# Fitting a helical minibinder to a ribonuclease P protein

A surface rich in lysine and arginine poses a chemical problem: acidic side chains can pair with it, but water competes for every exposed salt bridge, so a binder also needs somewhere to bury nonpolar surface. This site, on the ribonuclease P protein component of Prochlorococcus marinus, had basic residues surrounding a patch of aromatic and small side chains.

Target sequence: MVLPKHMRLKGHRCFDFIYKEGSRFYSSSMVLRVTDANKKPQVKGKQSKTRHSIKCAISISNKVSKKSVTRNKLRRLFHHHLSLRLSNMACDNEIWAFISLKPSCMKNPDSTLLKECDKLLTKAGITK

Starting binder, an 82-residue minibinder: QESKERRRAIEEMTDMVDEFIDYFRDYLRDEEEDERRARGGDGDEENEARRRRRIRRELREFLRIIRRYFRRLLRKIRRARQ

Predicted complex (target, then binder):
């Protein structure tokens, strides 16, 4: 499963922002990086075409598993889960969320990983 | 020790690059699927050429980003050598 297009972070242009400015939330299996794309209102600019939506992505590096089948299974699992949790949310600001799985995630069953993800989303203020 | 600090900084940069590469490949794959679905399939030579140009453009932007982060990492290592 792929994320709906309106939920996708734009590939190359978000990298600087997520790694430089995002708030970080940690668990044993993953790191969540979150930023409010509108928290910098200094350019007179509410003429931004930014929509009040949540955009997200997940990264699963080769250090998690060398097997692409395994990485793709995890990616589909998280895409499906994030789509269910976040696709219909209306927000006052555009939120960017980037999840990186740690190698340690392979020690946990899928349900534990999704519970960790939900706890991080709550800590970040994205979900209730 | 400087060499231990340098090794850790290199590992952090390597991890960031790996995370972005994984994300970037999936981003391009998802965009290709949307394009294929909108066209009702492919095999068309024009669609293939357009896909190659898009991938090349995205790879160039990716490399610019990686080069910028690598230069920033090197500056951080040099300042830590005081």
């Amino acid at each position: 499963m792929v994320l709906p297009k309106h939920m996708r972070l734009k590939g190359h242009r978000c990298f600087d922002f997520i790694y430089k400015e995002g708030s970080r939330f940690y668990s044993s299996s993953m790191v969540l990086r979150v930023t409010d794309a509108n928290k910098k209102p200094q350019v007179k600019g509410k003429q931004s075409k930014t929509r009040h939506s949540i955009k997200c992505a997940i990264s699963i590096s080769n250090k998690v598993s060398k097997k692409s089948v395994t990485r793709n299974k995890l990616r589909r699992l998280f895409h499906h889960h994030l789509s269910l949790r976040l696709s219909n949310m209306a927000c006052d600001n555009e939120i960017w969320a980037f999840i990186s799985l740690k190698p340690s995630c392979m020690k946990n069953p899928d349900s534990t990983l999704l519970k960790e993800c939900d706890k991080l989303l709550t800590k970040a203020g994205i979900t209730k | 020790q400087e060499s231990k600090e340098r090794r850790r900084a290199i590992e952090e940069m390597t991890d960031m690059v790996d995370e972005f590469i994984d994300y970037f490949r999936d981003y391009l794959r998802d965009e290709e699927e949307d394009e294929r679905r909108a066209r009702g399939g492919d095999g068309d030579e024009e669609n293939e050429a357009r896909r190659r140009r898009r991938i090349r453009r995205e790879l160039r932007e990716f490399l610019r980003i990686i080069r910028r982060y690598f230069r920033r990492l090197l500056r951080k290592i040099r300042r830590a050598r005081q």

All structures and binding verdicts here came from computation, with no experimental measurement behind them. A script chose the mutations, applying them to the best design so far, which at first was the starting binder. Mutations always refer to binder residues.

## The polar rim and the patch around Tyr19

Asp18→Gln altered a helix 1 residue that only grazed the target's Ser61 and Lys63. The result: no predicted change in binding. Glutamine still brushed Ser61, suggesting that the charge mattered little in this pose. The mutation was not kept.

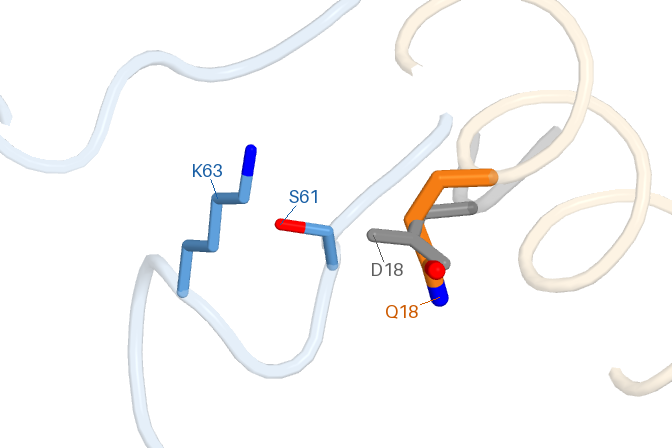
Asp18→Gln beside the target's Ser61 and Lys63, with the old side chain gray, the new one orange and target residues blue. Here and below, any dashes link polar atoms that lie close in one sampled model; some don't hold up in repeat predictions, and the text doesn't count them.

Arg29→Gln removed a positive charge lying near the target's Arg75. On a quick pass, the model suggested it was binding-neutral. Glutamine found no lasting partner, and any relief from repulsion was apparently too small to matter. The starting binder stayed.

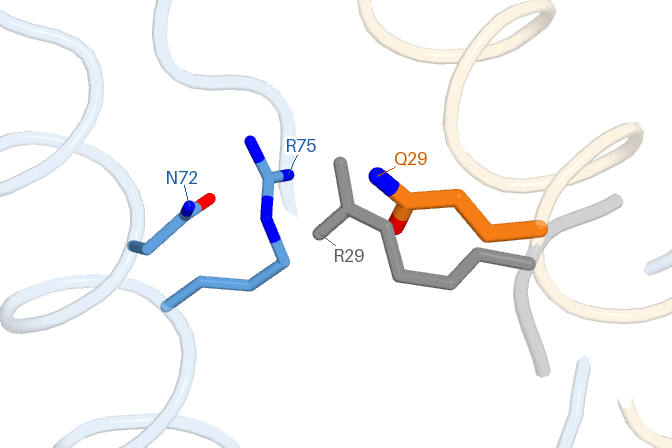
Arg29→Gln near the target's Asn72 and Arg75.

Met16→Ile changed a helix 1 side chain resting on the target's Tyr19. Its predicted effect on binding was neutral. Isoleucine touched the target's Phe15 as well as Tyr19, so it seemed an adequate nonpolar substitute, but it was not adopted.

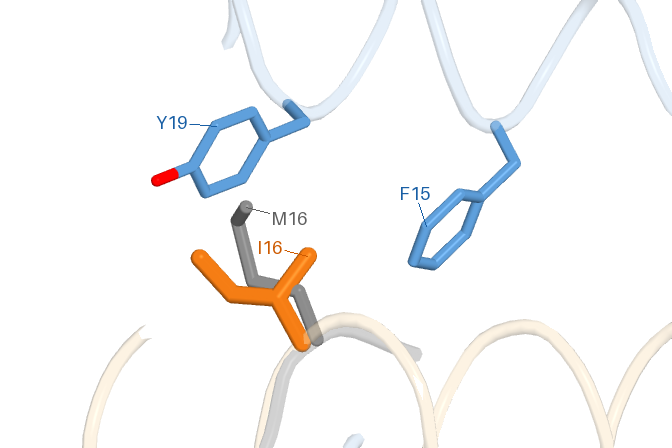
Met16→Ile against the target's Phe15 and Tyr19.

Asp22→Glu lengthened a helix 1 acid that lay against the target's Ser59 and Ile60, hydrogen-bonded to the Ile60 backbone and paired with Arg75. The variant's predicted affinity was about the same as that of the best design so far, which stayed. Glutamate touched the target's Ile60 and Ser61 but lost the hydrogen bond and salt bridge. The binder's Asp30 picked up Arg75, perhaps compensating.

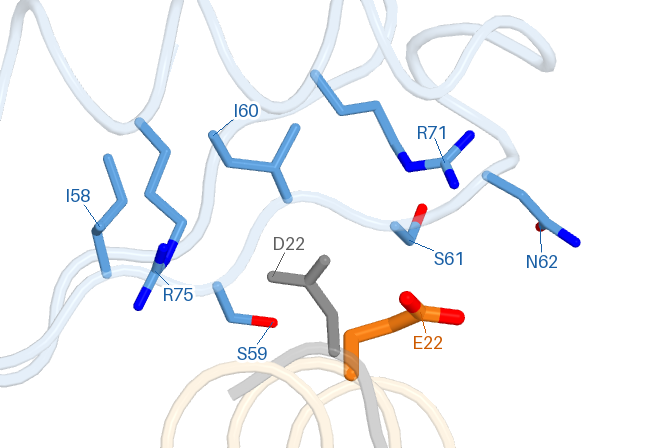
Asp22→Glu among the target's Ser59, Ile60, Ser61 and Arg75.

Asp22→Asn neutralized that same acid, while Arg68→Phe replaced helix 2's salt-bridge partner for the target's Asp16. Together: no change in predicted binding, and neither was kept. Asn22 rested on the target's Ile60, and Phe68 had no steady contact. The binder's Asp30 again took over Arg75, hinting that neighboring acids could cover for each other.

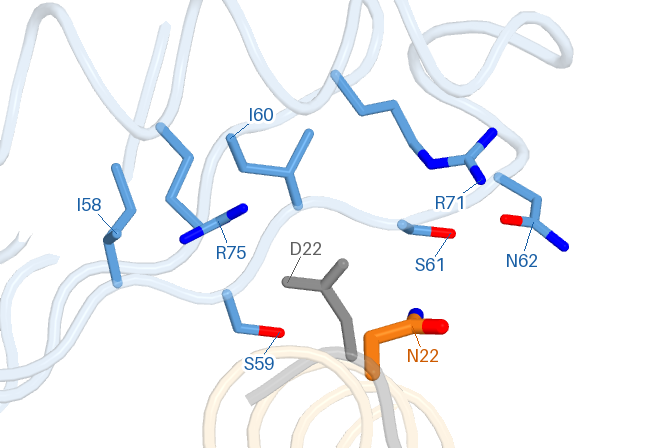
Asp22→Asn among the target's Ser59, Ile60 and Arg75.

Glu61→Ala shortened a helix 2 residue lying against the target's His12. At first look, it seemed binding-neutral in the model. Alanine still reached His12, so the contact probably needed no carboxylate. The starting binder remained.

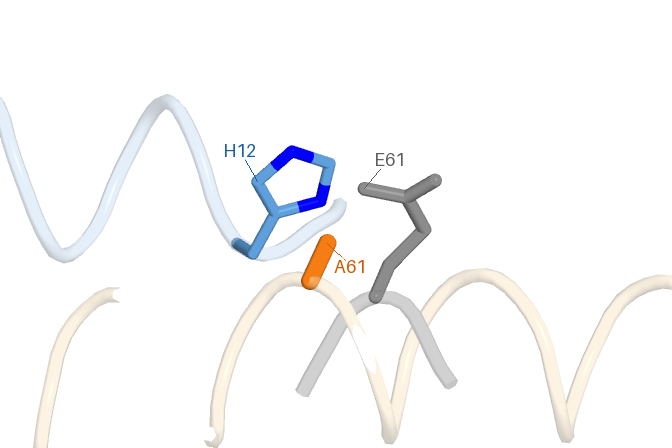
Glu61→Ala beside the target's His12.

## Helix 1 between Arg75 and the Gly11 loop

Asp26→Pro replaced an acid that leaned on the target's Arg75 and formed a salt bridge with it. The computed effect on binding was detrimental, and the design was discarded. No reliable pose emerged. Proline lacks both the charge and the backbone NH that a helix uses for hydrogen bonding, and either loss could have been responsible.

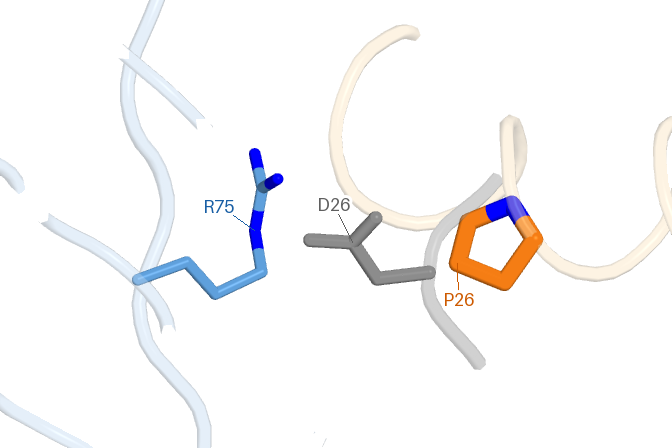
Asp26→Pro near the target's Arg75.

Asp15→Glu, Asp22→Lys and Tyr23→Phe came together. The old acids had paired with the target's Lys63 and Arg75, respectively, while Tyr23 hydrogen-bonded to the target's Leu9 backbone and nestled among Leu9, Gly11, Ala57 and Phe98. Predicted affinity was lower than for the best design so far, and the set was dropped. The model could not place this binder confidently. A lysine facing Arg75 was a plausible culprit, but no mutation was isolated.

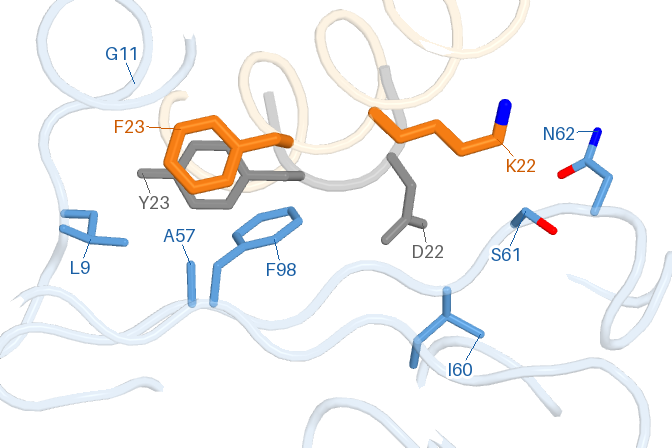
Tyr23→Phe and Asp22→Lys near the target's Leu9, Gly11, Ala57, Ile60 and Phe98.

Tyr27→Lys exchanged a ring that covered the target's Lys10 and Gly11. The prediction: a worse binder, not retained. Its pose was uncertain, but trading flat packing surface for a positive charge beside Lys10 was probably a poor match.

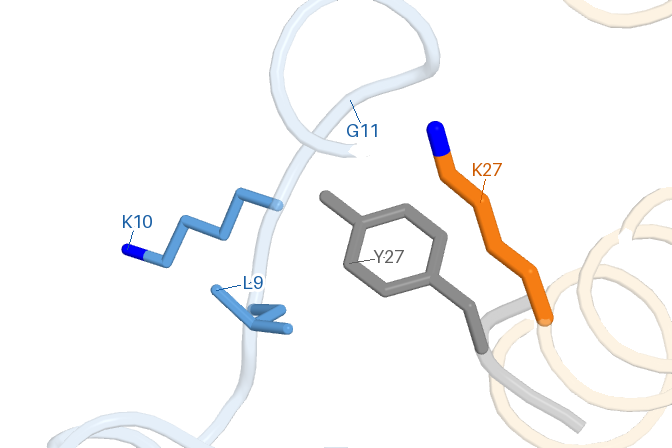
Tyr27→Lys beside the target's Leu9, Lys10 and Gly11.

Phe20→Asp replaced a ring touching the target's His12 and Phe15, and Arg25→Glu reversed a charge near the target's Arg71. A quick computed pass suggested that the pair hurt binding, so it was set aside. No dependable pose was found. The cost of burying a carboxylate against Phe15 may have outweighed any benefit near Arg71.

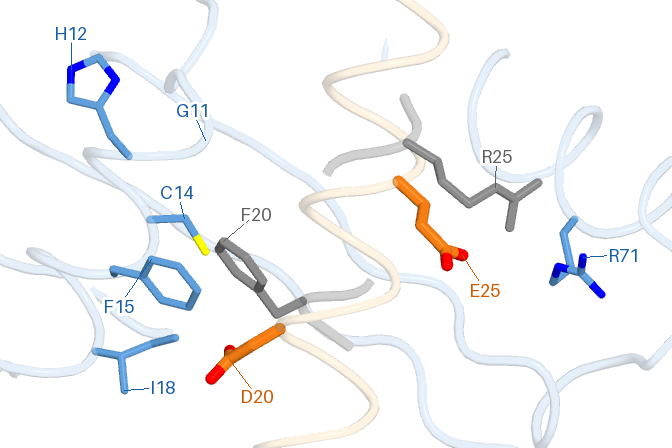
Phe20→Asp and Arg25→Glu near the target's His12, Phe15 and Arg71.

Asp26→Glu added a methylene to the acid paired with the target's Arg75. Its predicted effect on binding was favorable, and this became the best design so far. Glutamate kept the packing and salt bridge, while the binder's Tyr23 gained contact with the target's Lys10, and its Phe62 with the target's Phe15. The extra reach may have let the helices settle better without giving up Arg75.

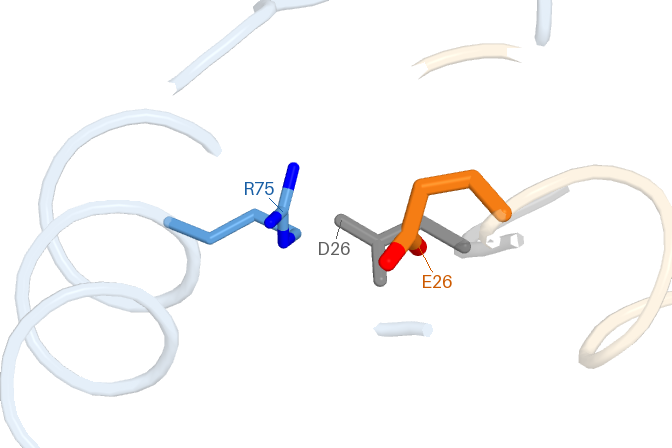
Asp26→Glu beside the target's Arg75.

## The flanks of the interface

Met16→Leu changed a residue now touching the target's Phe15 and Tyr19. The variant's modelled affinity was lower than that of the best design so far, and methionine stayed. Leucine kept both contacts and added the target's Ile18, but the binder's Glu19 lost its hydrogen bond to the target's Tyr19. Since isoleucine had been tolerated earlier, leucine's particular shape may have disturbed that neighbor.

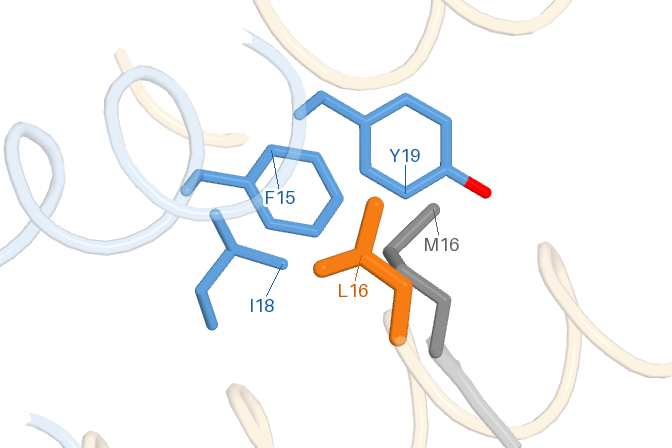
Met16→Leu against the target's Phe15, Ile18 and Tyr19.

Asp22→Tyr put a large ring in place of the acid contacting the target's Ser59, Ile60 and Arg75, and Tyr69→Gln replaced helix 2's hydrogen-bond donor to the target's Asp16. The computed verdict: a worse binder, not carried forward. The pose shifted, with Tyr22 on the target's Arg75 and Gln69 on its Tyr19, and the binder's Glu19 lost its salt bridge to the target's Arg33. Bulk at position 22 might have displaced the helix, though either mutation could have contributed.

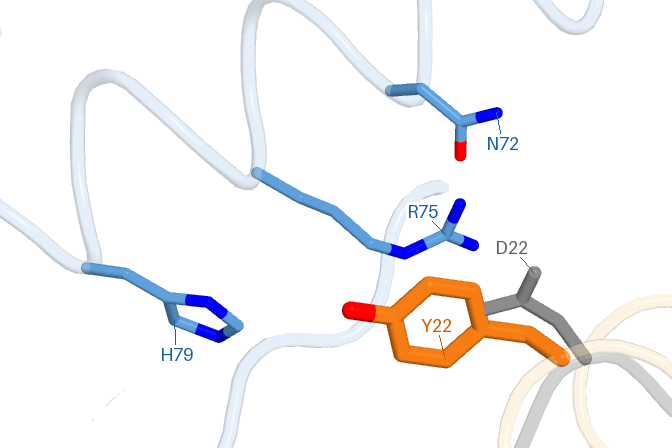
Asp22→Tyr near the target's Asn72, Arg75 and His79, with the old binder laid onto the new pose.

Arg37→Tyr changed a helix 1 residue with no consistent target contact. On a quick pass, it seemed to hurt predicted binding and was dropped. Tyrosine found no partner either, and the contacts offered no clear explanation.

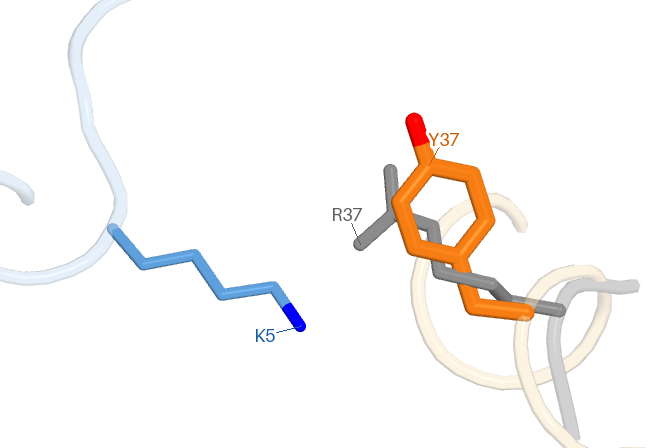
Arg37→Tyr near the target's Lys5.

Glu26→Asp restored the shorter partner for the target's Arg75, while Arg68→Asn replaced the partner for the target's Asp16. The predicted effect on binding was strongly detrimental, so both were rejected. Asp26 still paired with Arg75, but Asn68 made no steady contact, and the binder's Tyr23 lost the target's Lys10 and Phe15. Undoing the earlier gain probably contributed. The lost Asp16 bridge was an incomplete explanation, since the Phe68 design had tolerated that loss.

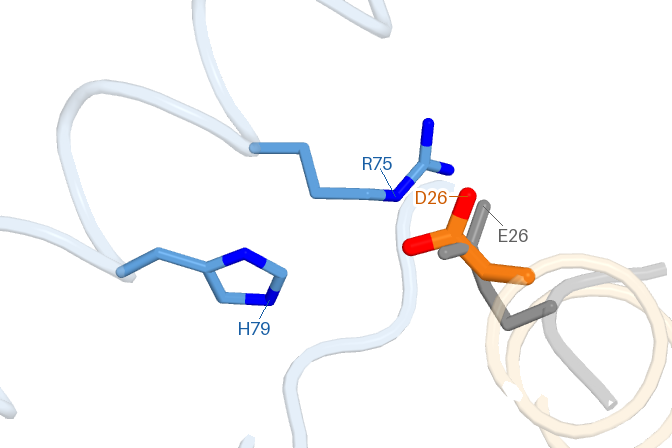
Glu26→Asp near the target's Arg75 and His79.

## The Phe98 pocket and the His12 face

Tyr23→Trp, Arg51→Gln and Glu61→Met were combined. Tyr23 had hydrogen-bonded to the backbone of the target's Leu9, Lys10 and Gly11 and touched its Phe15, Ala57 and Phe98. The binder's Arg51 had no steady partner, and Glu61 lay on the target's His12. Predicted affinity fell below that of the best design so far, and the set was not kept. Trp23 touched the target's Leu9, Cys14, Ala57 and Phe98 without those hydrogen bonds, Met61 stayed on His12, and Gln51 remained free. The larger ring may have seated incompletely here.

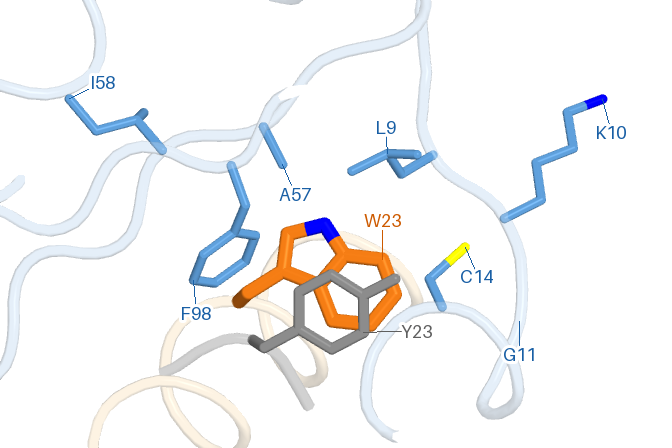
Tyr23→Trp among the target's Leu9, Lys10, Gly11, Cys14, Ala57 and Phe98.

Glu19→Asp was paired with Tyr23→Trp, at the same pocket. Glu19 had bridged to the target's Arg33 and hydrogen-bonded to its Tyr19, Ser59 and Ser100. The prediction: a better binder, which became the best design so far. Asp19 kept those partners and also touched the target's Phe15 and Phe98. Trp23 now covered the target's Leu9, Lys10, Gly11, Cys14, Phe15, Ala57 and Phe98. The shorter acid, a helical turn away, may have made room for the indole, although neither mutation was tested alone.

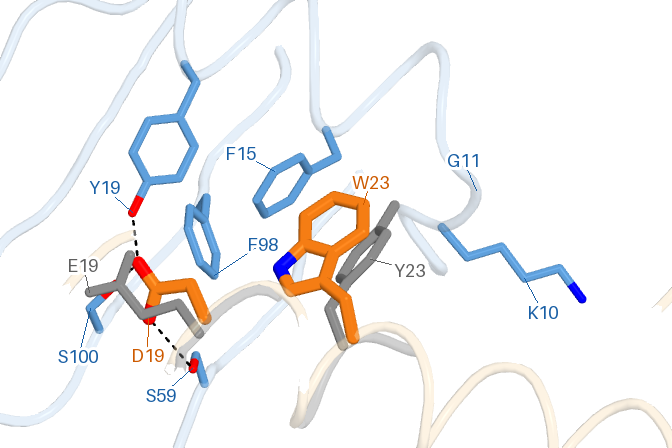
Tyr23→Trp and Glu19→Asp among the target's Gly11, Phe15, Tyr19, Ser59, Phe98 and Ser100.

Ile65→Leu and Tyr69→Phe altered helix 2, where Ile65 rested on the target's His12, Phe15 and Asp16, and Tyr69 hydrogen-bonded to Asp16. A quick computed pass indicated that they hurt binding severely, and both were discarded. Leu65 retained only Asp16, which Phe69, lacking the hydroxyl, merely grazed. The binder's Trp23 also lost the target's Leu9 and Cys14, so a looser helix 2 may have unsettled the pocket.

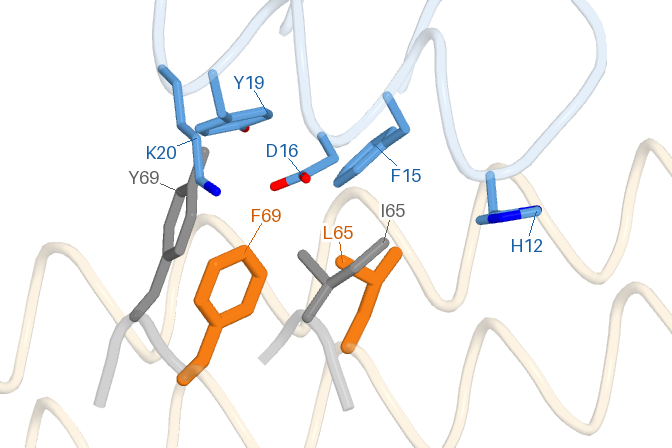
Ile65→Leu and Tyr69→Phe near the target's His12, Phe15, Asp16 and Tyr19.

Thr14→Asp, Phe20→Met and Glu61→Met changed residues that, respectively, brushed the target's Lys63, rested on its Phe15 and lay against its His12. Their predicted effect on binding was favorable, and all were kept. Asp14 formed a salt bridge with Lys63, while the methionines preserved the Phe15 and His12 contacts. The new charge pair was a plausible contributor, but the credit could not be divided.

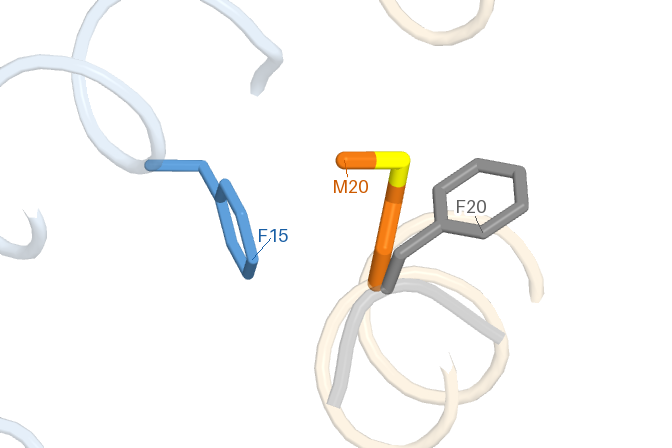
Phe20→Met against the target's Phe15.

## What this target wants from a binder

That design was the overall best, with a confidently modelled interface and predicted binding far better than the start. It carried Thr14→Asp, Glu19→Asp, Phe20→Met, Tyr23→Trp, Asp26→Glu and Glu61→Met.

Final sequence: QESKERRRAIEEMDDMVDDMIDWFREYLRDEEEDERRARGGDGDEENEARRRRRIRRELRMFLRIIRRYFRRLLRKIRRARQ

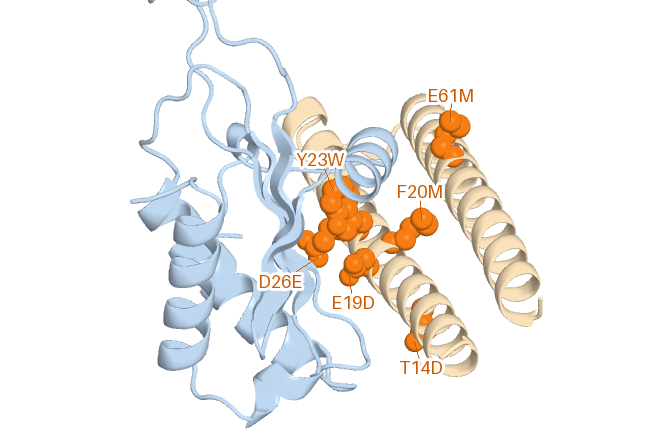
The final complex, with the target pale blue, the binder pale orange and side chains that differ from the start as orange spheres.

The predictions favored a nonpolar center on helix 1. Binder position 23 suited a large aromatic between the target's Gly11 loop and Phe98, with tryptophan helping only in the design that also had Asp19. That short acid linked the target's Arg33, Tyr19, Ser59 and Ser100. Methionines at binder positions 16 and 20 covered the target's Phe15, while on helix 2, Phe62 and Ile65 sat against the target's His12, alongside a tolerant position 61.

Around this center, the predictions favored acids facing the target's basic residues. The clearest case was the binder's Glu26 at Arg75, joined in the final model by Asp14 and Asp18 at Lys63, and Asp30, Glu33 and Asp34 along the target's Lys5, Arg8 and Lys10.

The changes to avoid in the binder, going by these predictions, were proline at 26, lysine at 27, leucine at 16 and, for unclear reasons, tyrosine at 37. Aspartate at 20, lysine or tyrosine at 22, asparagine at 68, and replacing Ile65 or Tyr69 also looked risky, though each appeared only alongside other mutations.